Swapping Side Chains on a Minibinder for DinB

The target is the damage-inducible protein DinB from Bacteroidota, possibly one domain of it.

Target sequence: MLAAIIIKELKEEIATSSKMLAIVPADKLDWQPHPKSMSLGKLAGHIAEIHGWFKFCIDVEEVDFGLQPWETPKATDGAGFANIAKAFSEDSLKSLSETDDDTYLNKRWVMKYHGQLIMDFSKYEAIRHCMSQLIHHRAQLGVFLRLLDIPIPGSYGPSADEM

Starting binder, the first incumbent: SEKAEEIAEELKERAEEEDLDAEEAAELAKELAKEYGYEDDEVSVLVGKARDDGGDDDIEAYQVVLSFVDEDGYYRFTFKYRAKKKHH

Computed backbone of the complex, before any changes:
Amino acid sequence: MLAAIIIKELKEEIATSSKMLAIVPADKLDWQPHPKSMSLGKLAGHIAEIHGWFKFCIDVEEVDFGLQPWETPKATDGAGFANIAKAFSEDSLKSLSETDDDTYLNKRWVMKYHGQLIMDFSKYEAIRHCMSQLIHHRAQLGVFLRLLDIPIPGSYGPSADEM
Amino acid sequence: SEKAEEIAEELKERAEEEDLDAEEAAELAKELAKEYGYEDDEVSVLVGKARDDGGDDDIEAYQVVLSFVDEDGYYRFTFKYRAKKKHH
Repeated sequence: MLAAIIIKELKEEIATSSKMLAIVPADKLDWQPHPKSMSLGKLAGHIAEIHGWFKFCIDVEEVDFGLQPWETPKATDGAGFANIAKAFSEDSLKSLSETDDDTYLNKRWVMKYHGQLIMDFSKYEAIRHCMSQLIHHRAQLGVFLRLLDIPIPGSYGPSADEM
Repeated sequence: SEKAEEIAEELKERAEEEDLDAEEAAELAKELAKEYGYEDDEVSVLVGKARDDGGDDDIEAYQVVLSFVDEDGYYRFTFKYRAKKKHH
């Protein structure tokens, strides 16, 4: 069952995300490394919301993102961001566990922007895309926190702060 | 978040009653949020065609994700509604 494989990976990523989000400093949410970069708070909210994308990709056949810009979740501190990620994760793990192989392999995720086709993935391909987005942005967060001189936990091995 | 709950309930009721499509439901969500005093960047809505698991050819199911943020926190509502498909 693909669900078991996907859930095992996601649970590990959730645990890693929880540690990283929890240390986001409340007094630096507006900080950004460059005017064209997300702020720390926007990035943390974006990471937190990705934990809910797994459910959305399962539940939704087609969405046009040109209809409404999506605002990232806000919180006042790292515990808040971690709590948002946890709530999204619970919903996503439930949806993934209830989803069969036929759905993963044969049902679609179609994303459009003002009617223009952006993506047409299988549900499984959409799940892999969400996983990649999570890992990518969480790596960004690690760099942001390092630039702010904040010790970071390890992700796939110890960090320099753990050694 | 009585305001956010009231918006979500009214959105679902009207989307079903008025047979709103995804774009119309998203527009209504923003209008309702504005009426309740939310700024544009304090509300987010995504409406997509729900995965069809046994639907009527004349009916479409829509999945809604509606989020609010204010000084007290973050609130999220997810629900489905069913509406008649539009024809030209």

Every structure, contact and gain or loss described here is computed, not measured in a laboratory.

Trial 1. Binder Leu46, on strand 1, sits among the target's Phe56, Phe65 and Trp70. What happens with the mutations Leu46Tyr, Glu23Arg on helix 2 and Ser67Arg on strand 2?
Result: The trio is predicted to impair binding, so the incumbent stays. Tyr46 keeps its aromatic neighbors, Arg23 still rests on target Leu67, and Arg67 gains a salt bridge with target Glu49 and a hydrogen bond to the backbone of Glu71. Elsewhere, binder Arg51 loses its hydrogen bonds with target Ile58 and Asp59. That loss may outweigh the gains, but the mutations cannot be separated.

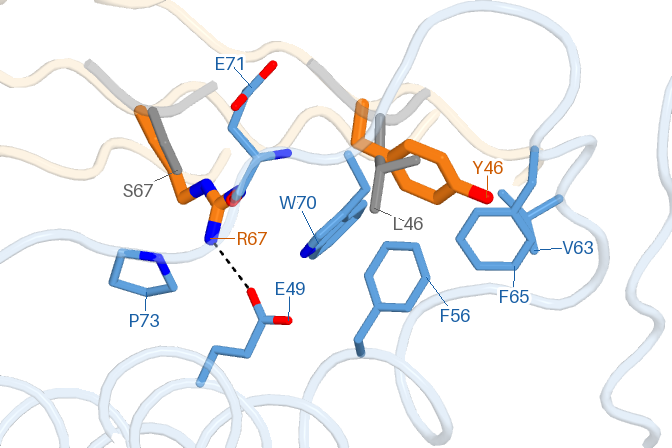
Leu46Tyr and Ser67Arg near target Glu49, Phe56, Val63, Phe65, Trp70, Glu71 and Pro73; old side chains gray, new ones orange, target blue. These views use one predicted model apiece and draw its polar contacts as dashes; the text counts only contacts that most of the models share.

Trial 2. Binder Val69, on strand 2, lies against target Lys74. How does the design respond to Val69Gln, Ala26Ile on helix 2 and Phe77Tyr on strand 3?
Result: Binding is predicted to improve, and this design becomes the incumbent. Gln69 hydrogen-bonds to the backbone of target Thr72 and Lys74 while resting on Pro73 and Lys74. Ile26 now covers target Leu67 and Gln68, which Ala26 hardly reached. Residue 77 has no steady contact before or after. A polar side chain beside exposed backbone and a larger greasy one beside Leu67 both make sense, though their shares are unknown.

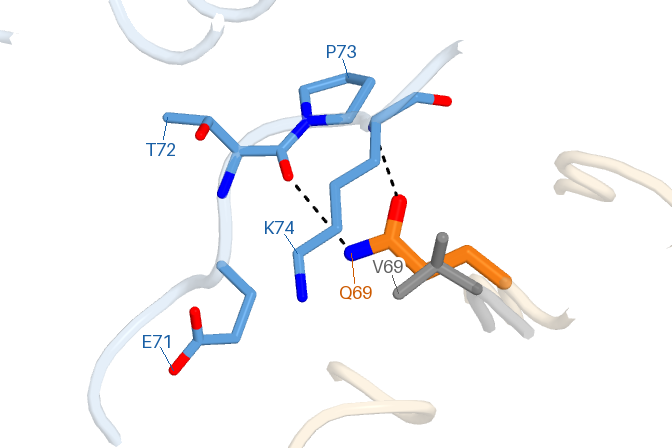
Val69Gln beside target Glu71, Thr72, Pro73 and Lys74.

Trial 3. Tyr74, on binder strand 3, nestles against target Pro73, Ile84 and Phe88. Can it become glutamate, alongside Val45Ile and Val47Leu on strand 1?
Result: No gain here; the combination is predicted to impair binding, and the incumbent remains. Glu74 keeps Pro73 but loses Ile84 and Phe88, plausibly because a charged side chain suits those greasy neighbors poorly. The backbone of Leu47 gains a hydrogen bond to target Gln68, while Ile45 makes only slight contact. Binder Gln69 also loses its bond to Thr72 and its contact with Pro73.

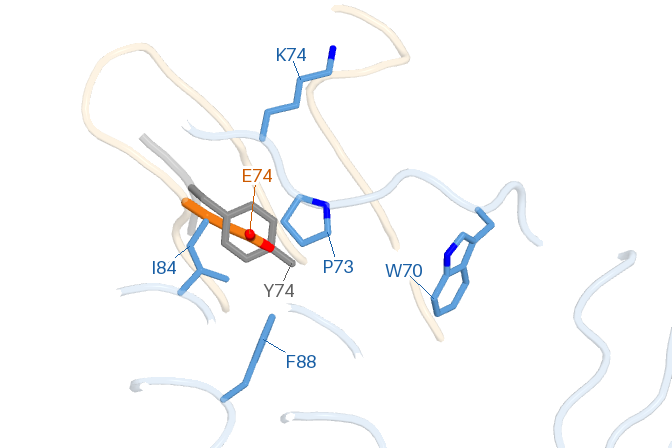
Tyr74Glu near target Trp70, Pro73, Lys74, Ile84 and Phe88.

Trial 4. What if Tyr74 becomes valine instead, together with Ala22Phe on helix 2 and Gln63Arg on strand 2?
Result: This set is also predicted to impair binding and is not carried forward. Val74 holds on to target Ile84 and Phe88 but no longer reaches Pro73, as its smaller size would suggest. Arg63 stays against target Asp59 and Val60, and Phe22 only grazes Gln68. New salt bridges link binder Asp41 to target Lys74 and binder Arg76 to target Glu49, yet Arg51 loses its hydrogen bonds with Ile58 and Asp59.

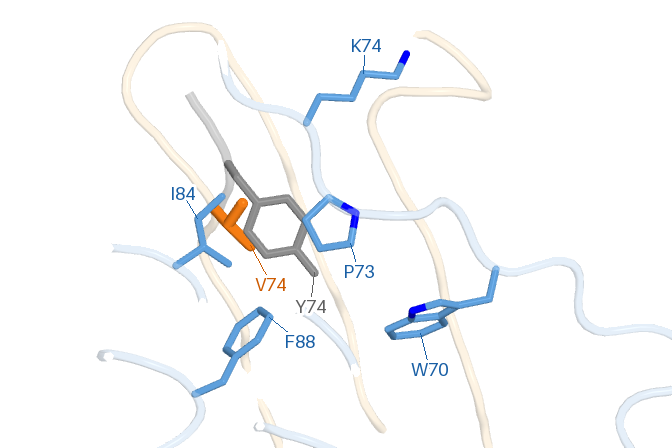
Tyr74Val near target Trp70, Pro73, Lys74, Ile84 and Phe88.

Trial 5. Binder Arg51, in a loop, hydrogen-bonds to the backbone of target Ile58, pairs backbone to backbone with Asp59, and lies against Glu61 and Thr103. What do Arg51Lys, Leu46Asp and Ser67Val do together?
Result: They are predicted to impair binding severely, and the incumbent stands. The model no longer places the binder reliably, so no new contacts can be read. A likely contributor is Asp46, which would put a charge among target Phe56, Phe65 and Trp70, but nothing isolates it from the other two.

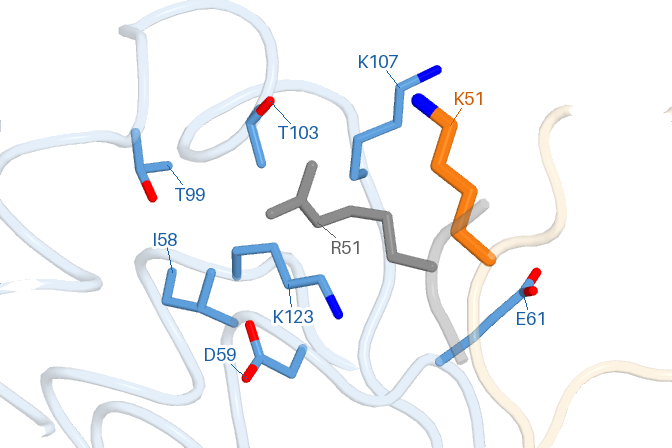
Arg51Lys near target Ile58, Asp59, Glu61, Thr99, Thr103, Lys107 and Lys123.

Trial 6. Could Arg51 be tyrosine, with Lys30Leu on helix 2 and Ser67Ile on strand 2?
Result: Predicted binding is essentially unchanged, so the incumbent is kept. Tyr51 gives up Ile58, Asp59 and Thr103 but hydrogen-bonds to the backbone of target Arg108 and rests on Lys107 and Glu61. Leu30 settles on target Pro69, and Ile67 on Trp70 and Phe88. These added contacts may balance those lost, including Gln69's bond to Thr72.

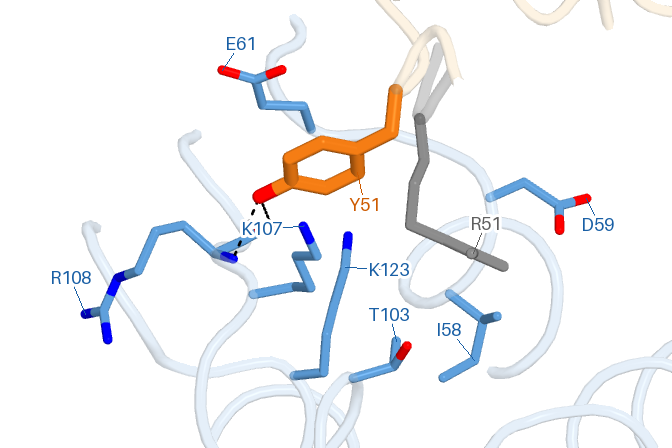
Arg51Tyr near target Ile58, Asp59, Glu61, Thr103, Lys107, Arg108 and Lys123.

Trial 7. Ser44, on strand 1, touches target Trp70 and hydrogen-bonds to the backbone of Glu71. What follows from Ser44Leu with Ser67Phe?
Result: The pair is predicted to impair binding, leaving the incumbent in place. Leu44 still meets Trp70 but loses the bond to Glu71, as expected of a side chain that cannot hydrogen-bond. Phe67 reaches target Pro73, Ile84 and Phe88, residues Tyr74 already covers. Binder Asp41 gains a salt bridge with Lys74, while Arg51 loses Asp59 and Thr103, and Gln69 loses Thr72.

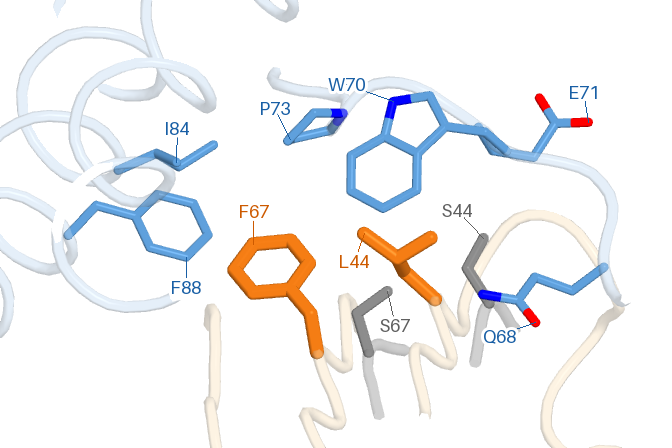
Ser44Leu and Ser67Phe near target Gln68, Trp70, Glu71, Pro73, Ile84 and Phe88.

Trial 8. How does proline fare at position 46, with Glu23Leu on helix 2 and Val45Ala on strand 1?
Result: The combination is predicted to impair binding, and the incumbent does not change. Pro46 keeps target Trp70 but leaves Phe56 and Phe65, perhaps because it is smaller than leucine. Neighboring Ser44 loses both Trp70 and its bond to Glu71. Leu23 sits more firmly on target Leu67, Ala45 touches nothing steadily, and Asp41 gains a salt bridge with Lys74.

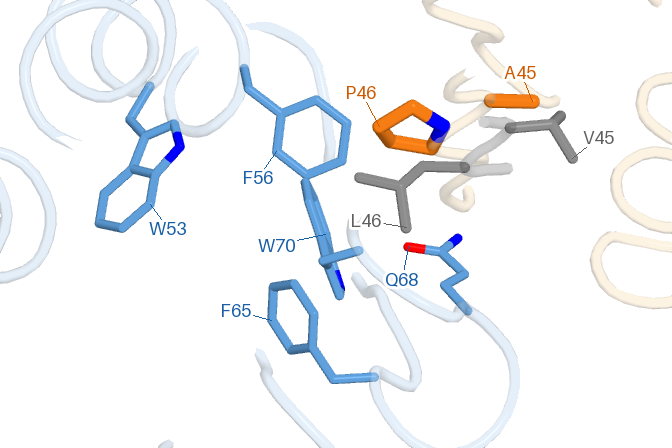
Leu46Pro and Val45Ala near target Trp53, Phe56, Phe65, Gln68 and Trp70.

Trial 9. Methionine is greasy and about as long as tyrosine. Does Tyr74Met work alongside Ala22Ile on helix 2 and Asp41Asn in a loop?
Result: It is predicted to impair binding in this company, so the incumbent holds. Met74 keeps target Pro73, Ile84 and Phe88, so its own contacts do not explain the drop. Ile22 and Asn41 touch the target as lightly as their predecessors did. The visible loss is at Arg51, which gives up Ile58, Asp59 and Thr103, despite new contacts from Leu46 to Val63 and from Arg76 to Trp70.

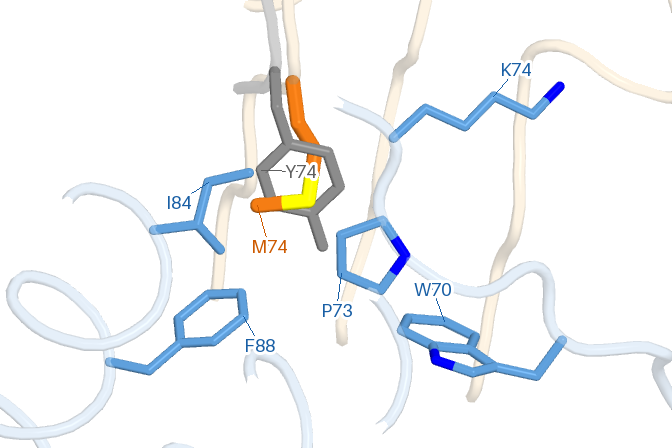
Tyr74Met near target Trp70, Pro73, Lys74, Ile84 and Phe88.

Trial 10. What changes when strand 1 takes Ser44Gly and Leu46Glu while the loop takes Arg51Gln?
Result: Binding is predicted to be impaired, and the incumbent stays. Gly44, with no side chain to offer, loses target Trp70 and the bond to Glu71. Glu46 keeps Phe56 and Trp70 but not Phe65. Gln51 retains its backbone pairing with Asp59 and gains a hydrogen bond to Lys123, but loses Ile58, Glu61 and Thr103. The three effects cannot be ranked.

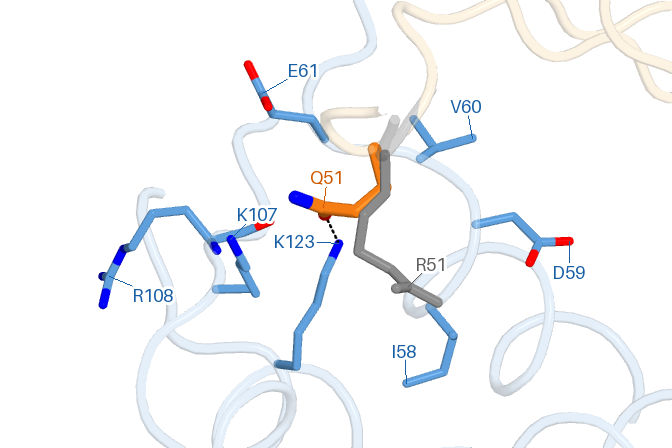
Arg51Gln near target Ile58, Asp59, Val60, Glu61, Lys107, Arg108 and Lys123.

Trial 11. Gln63, on strand 2, lies against target Asp59 and Val60. What do Gln63Trp, Arg51Met and Tyr74His bring?
Result: Together they are predicted to impair binding; the incumbent is retained. Trp63 and His74 keep the contacts of the residues they replace. Met51 keeps Thr103 and adds Lys107 and Lys123, but loses Glu61 and the hydrogen bonds with Ile58 and Asp59. Its uncharged, greasy side chain seems a weaker match for this polar patch, though the other mutations may matter too.

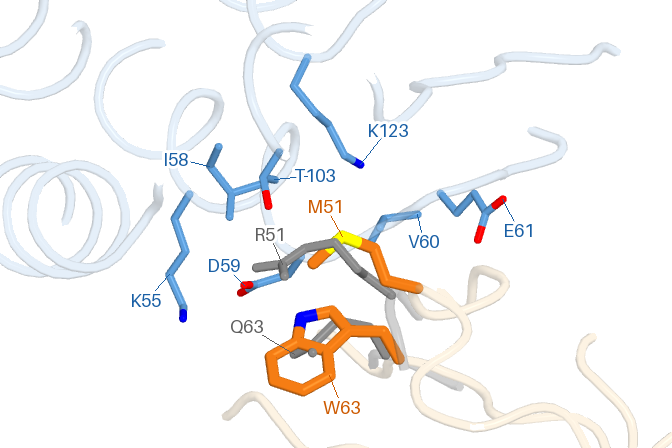
Arg51Met and Gln63Trp near target Lys55, Ile58, Asp59, Val60, Glu61, Thr103 and Lys123.

Trial 12. Lys49, on strand 1, pairs through its backbone with target Glu61 and Glu62 and lies against Glu62. What happens with Lys49Trp plus Tyr74Ser?
Result: The pair is predicted to impair binding severely, and the incumbent remains. Trp49 keeps the contacts of Lys49, though not its positive charge. Ser74 retains only target Ile84, consistent with its small size. Arg51 loses Asp59 and Thr103, and Gln69 loses Thr72. Which mutation does more harm is unresolved.

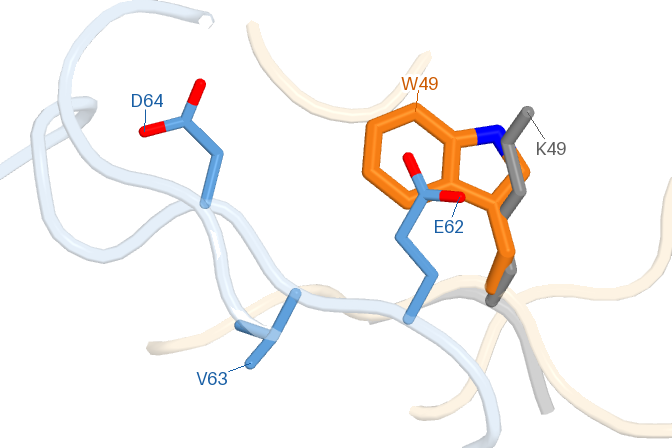
Lys49Trp near target Glu62, Val63 and Asp64.

Trial 13. Is leucine acceptable at position 74, with Val43His and Val45Ile on strand 1?
Result: This version is predicted to impair binding and is set aside. Leu74 still meets target Pro73, Ile84 and Phe88, so the contacts at that position offer no explanation. His43 brushes Glu71, and Ile45 behaves like Val45. Asp41 gains a salt bridge with Lys74, but Arg51 again loses Ile58, Asp59 and Thr103, which may account for part of the decline.

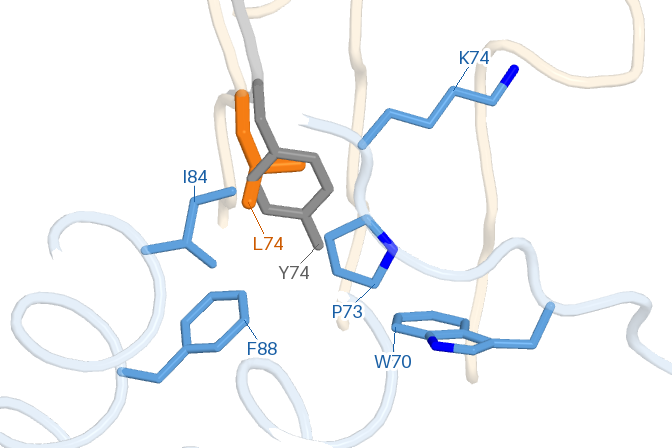
Tyr74Leu near target Trp70, Pro73, Lys74, Ile84 and Phe88.

Trial 14. Arg76, on strand 3, lies against target Phe88. What do Arg76His and Leu20Ala, in a loop, do?
Result: They are predicted to improve binding, and the design becomes the incumbent. His76 covers target Ala87 and Phe88 and hydrogen-bonds to Asp91, a sensible role for a side chain both aromatic and polar. Residue 20 makes no steady contact either way. Binder Thr78 gains target Lys55, while Gln69 loses its bond to Thr72. Histidine is the likelier contributor, but it was not tested alone.

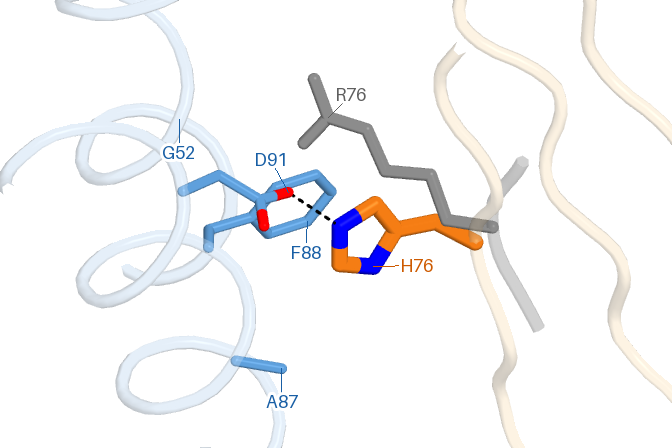
Arg76His near target Gly52, Ala87, Phe88 and Asp91.

Trial 15. Gly48, on strand 1, lightly meets target Phe56, Val60, Glu62 and Val63. What becomes of the design with Gly48Val, Ile26Tyr and Gln63Gly?
Result: Binding is predicted to be severely impaired, so the incumbent is kept. The model finds no dependable placement, and the new contacts are unknown. Val48 may be too bulky where glycine sits so near the target. Gly63 also removes the side chain that met Phe56, Asp59 and Val60, and the causes cannot be separated.

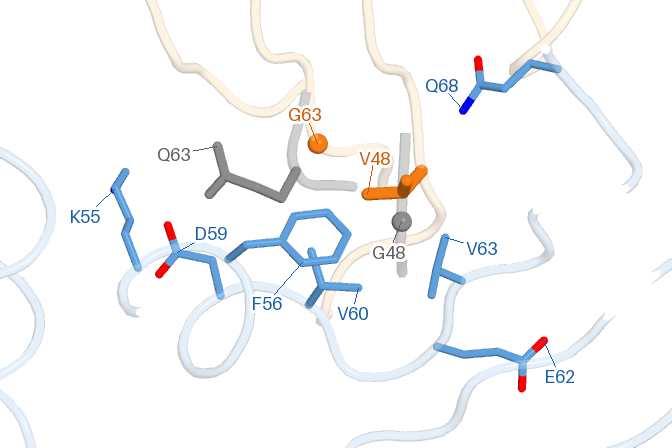
Gly48Val and Gln63Gly near target Lys55, Phe56, Asp59, Val60, Glu62, Val63 and Gln68.

Trial 16. Would phenylalanine serve at position 76, with Lys30Met on helix 2?
Result: Predicted binding stays about level, and the incumbent is not replaced. Phe76 lies against target Ala87, Phe88 and Asp91 but gives up histidine's hydrogen bond to Asp91. Met30 only skims Gln68. Gln69 recovers its bond to Thr72, so gains and losses may cancel.

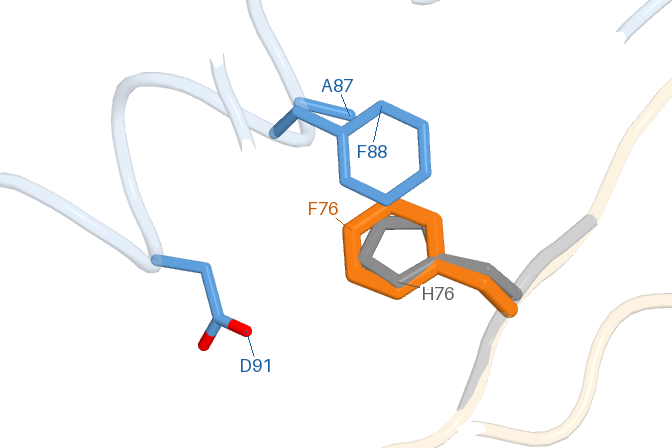
His76Phe near target Ala87, Phe88 and Asp91.

Trial 17. What does a negative charge do at position 63, as Gln63Glu joins Lys30Met and Lys34Glu on helix 2?
Result: The trio is predicted to improve binding and becomes the incumbent. Glu63 forms a salt bridge with target Lys55 and stays against Asp59 and Val60, although it loses Phe56 and sits near the like charge of Asp59. Arg51 gains a salt bridge with Asp59. Met30 and Glu34 make no steady contact, so the new charge pairs are the likelier source of the gain, without proof.

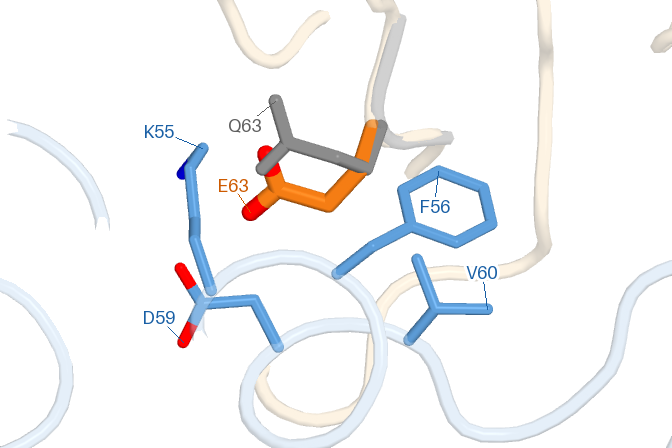
Gln63Glu near target Lys55, Phe56, Asp59 and Val60.

The last incumbent is the overall best, predicted to bind far better than the starting design, with a confidently modelled interface.

Final binder: SEKAEEIAEELKERAEEEDADAEEAIELAMELAEEYGYEDDEVSVLVGKARDDGGDDDIEAYEVVLSFQDEDGYYHYTFKYRAKKKHH

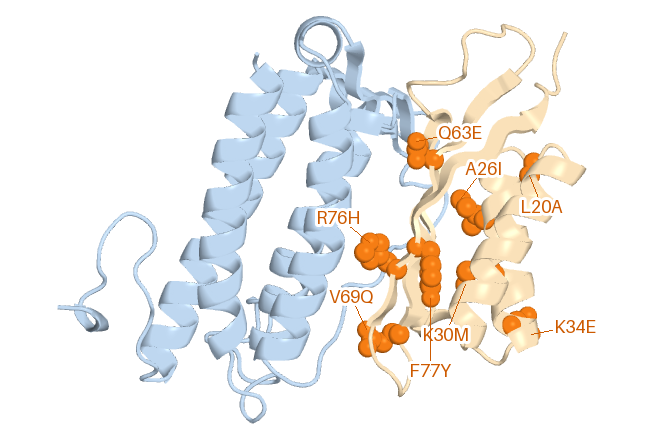
The whole final complex, target pale blue and binder pale orange, with side chains that differ from the start as orange spheres.

What does this target want from a binder? The predictions favor tyrosine at position 74, against Pro73, Ile84 and Phe88: every replacement tried there accompanies a decline, even those that keep its contacts. They favor leucine at 46, among Phe56, Phe65 and Trp70; acidic residues, proline and tyrosine all appear in weaker designs. Arginine suits 51, beside Ile58 and Asp59, though tyrosine came out level in one combination.

Small, polar Ser44 serves Trp70 and the backbone of Glu71 better than leucine or glycine did in their combinations. Isoleucine at 26 and glutamine at 69 arrived together in an improved design, covering Leu67 and meeting the backbone near Lys74. At 76, an aromatic side chain suits Ala87 and Phe88, with histidine also bonding to Asp91. At 63, glutamate can pair with Lys55.

What to avoid is charge among the aromatic residues around position 46, bulk at Gly48, and mutations that cost Arg51 its hold on Asp59. Lysine at 49, near Glu61 and Glu62, is best left alone. Since mutations were always tried in groups, these remain predicted preferences, not proven rules.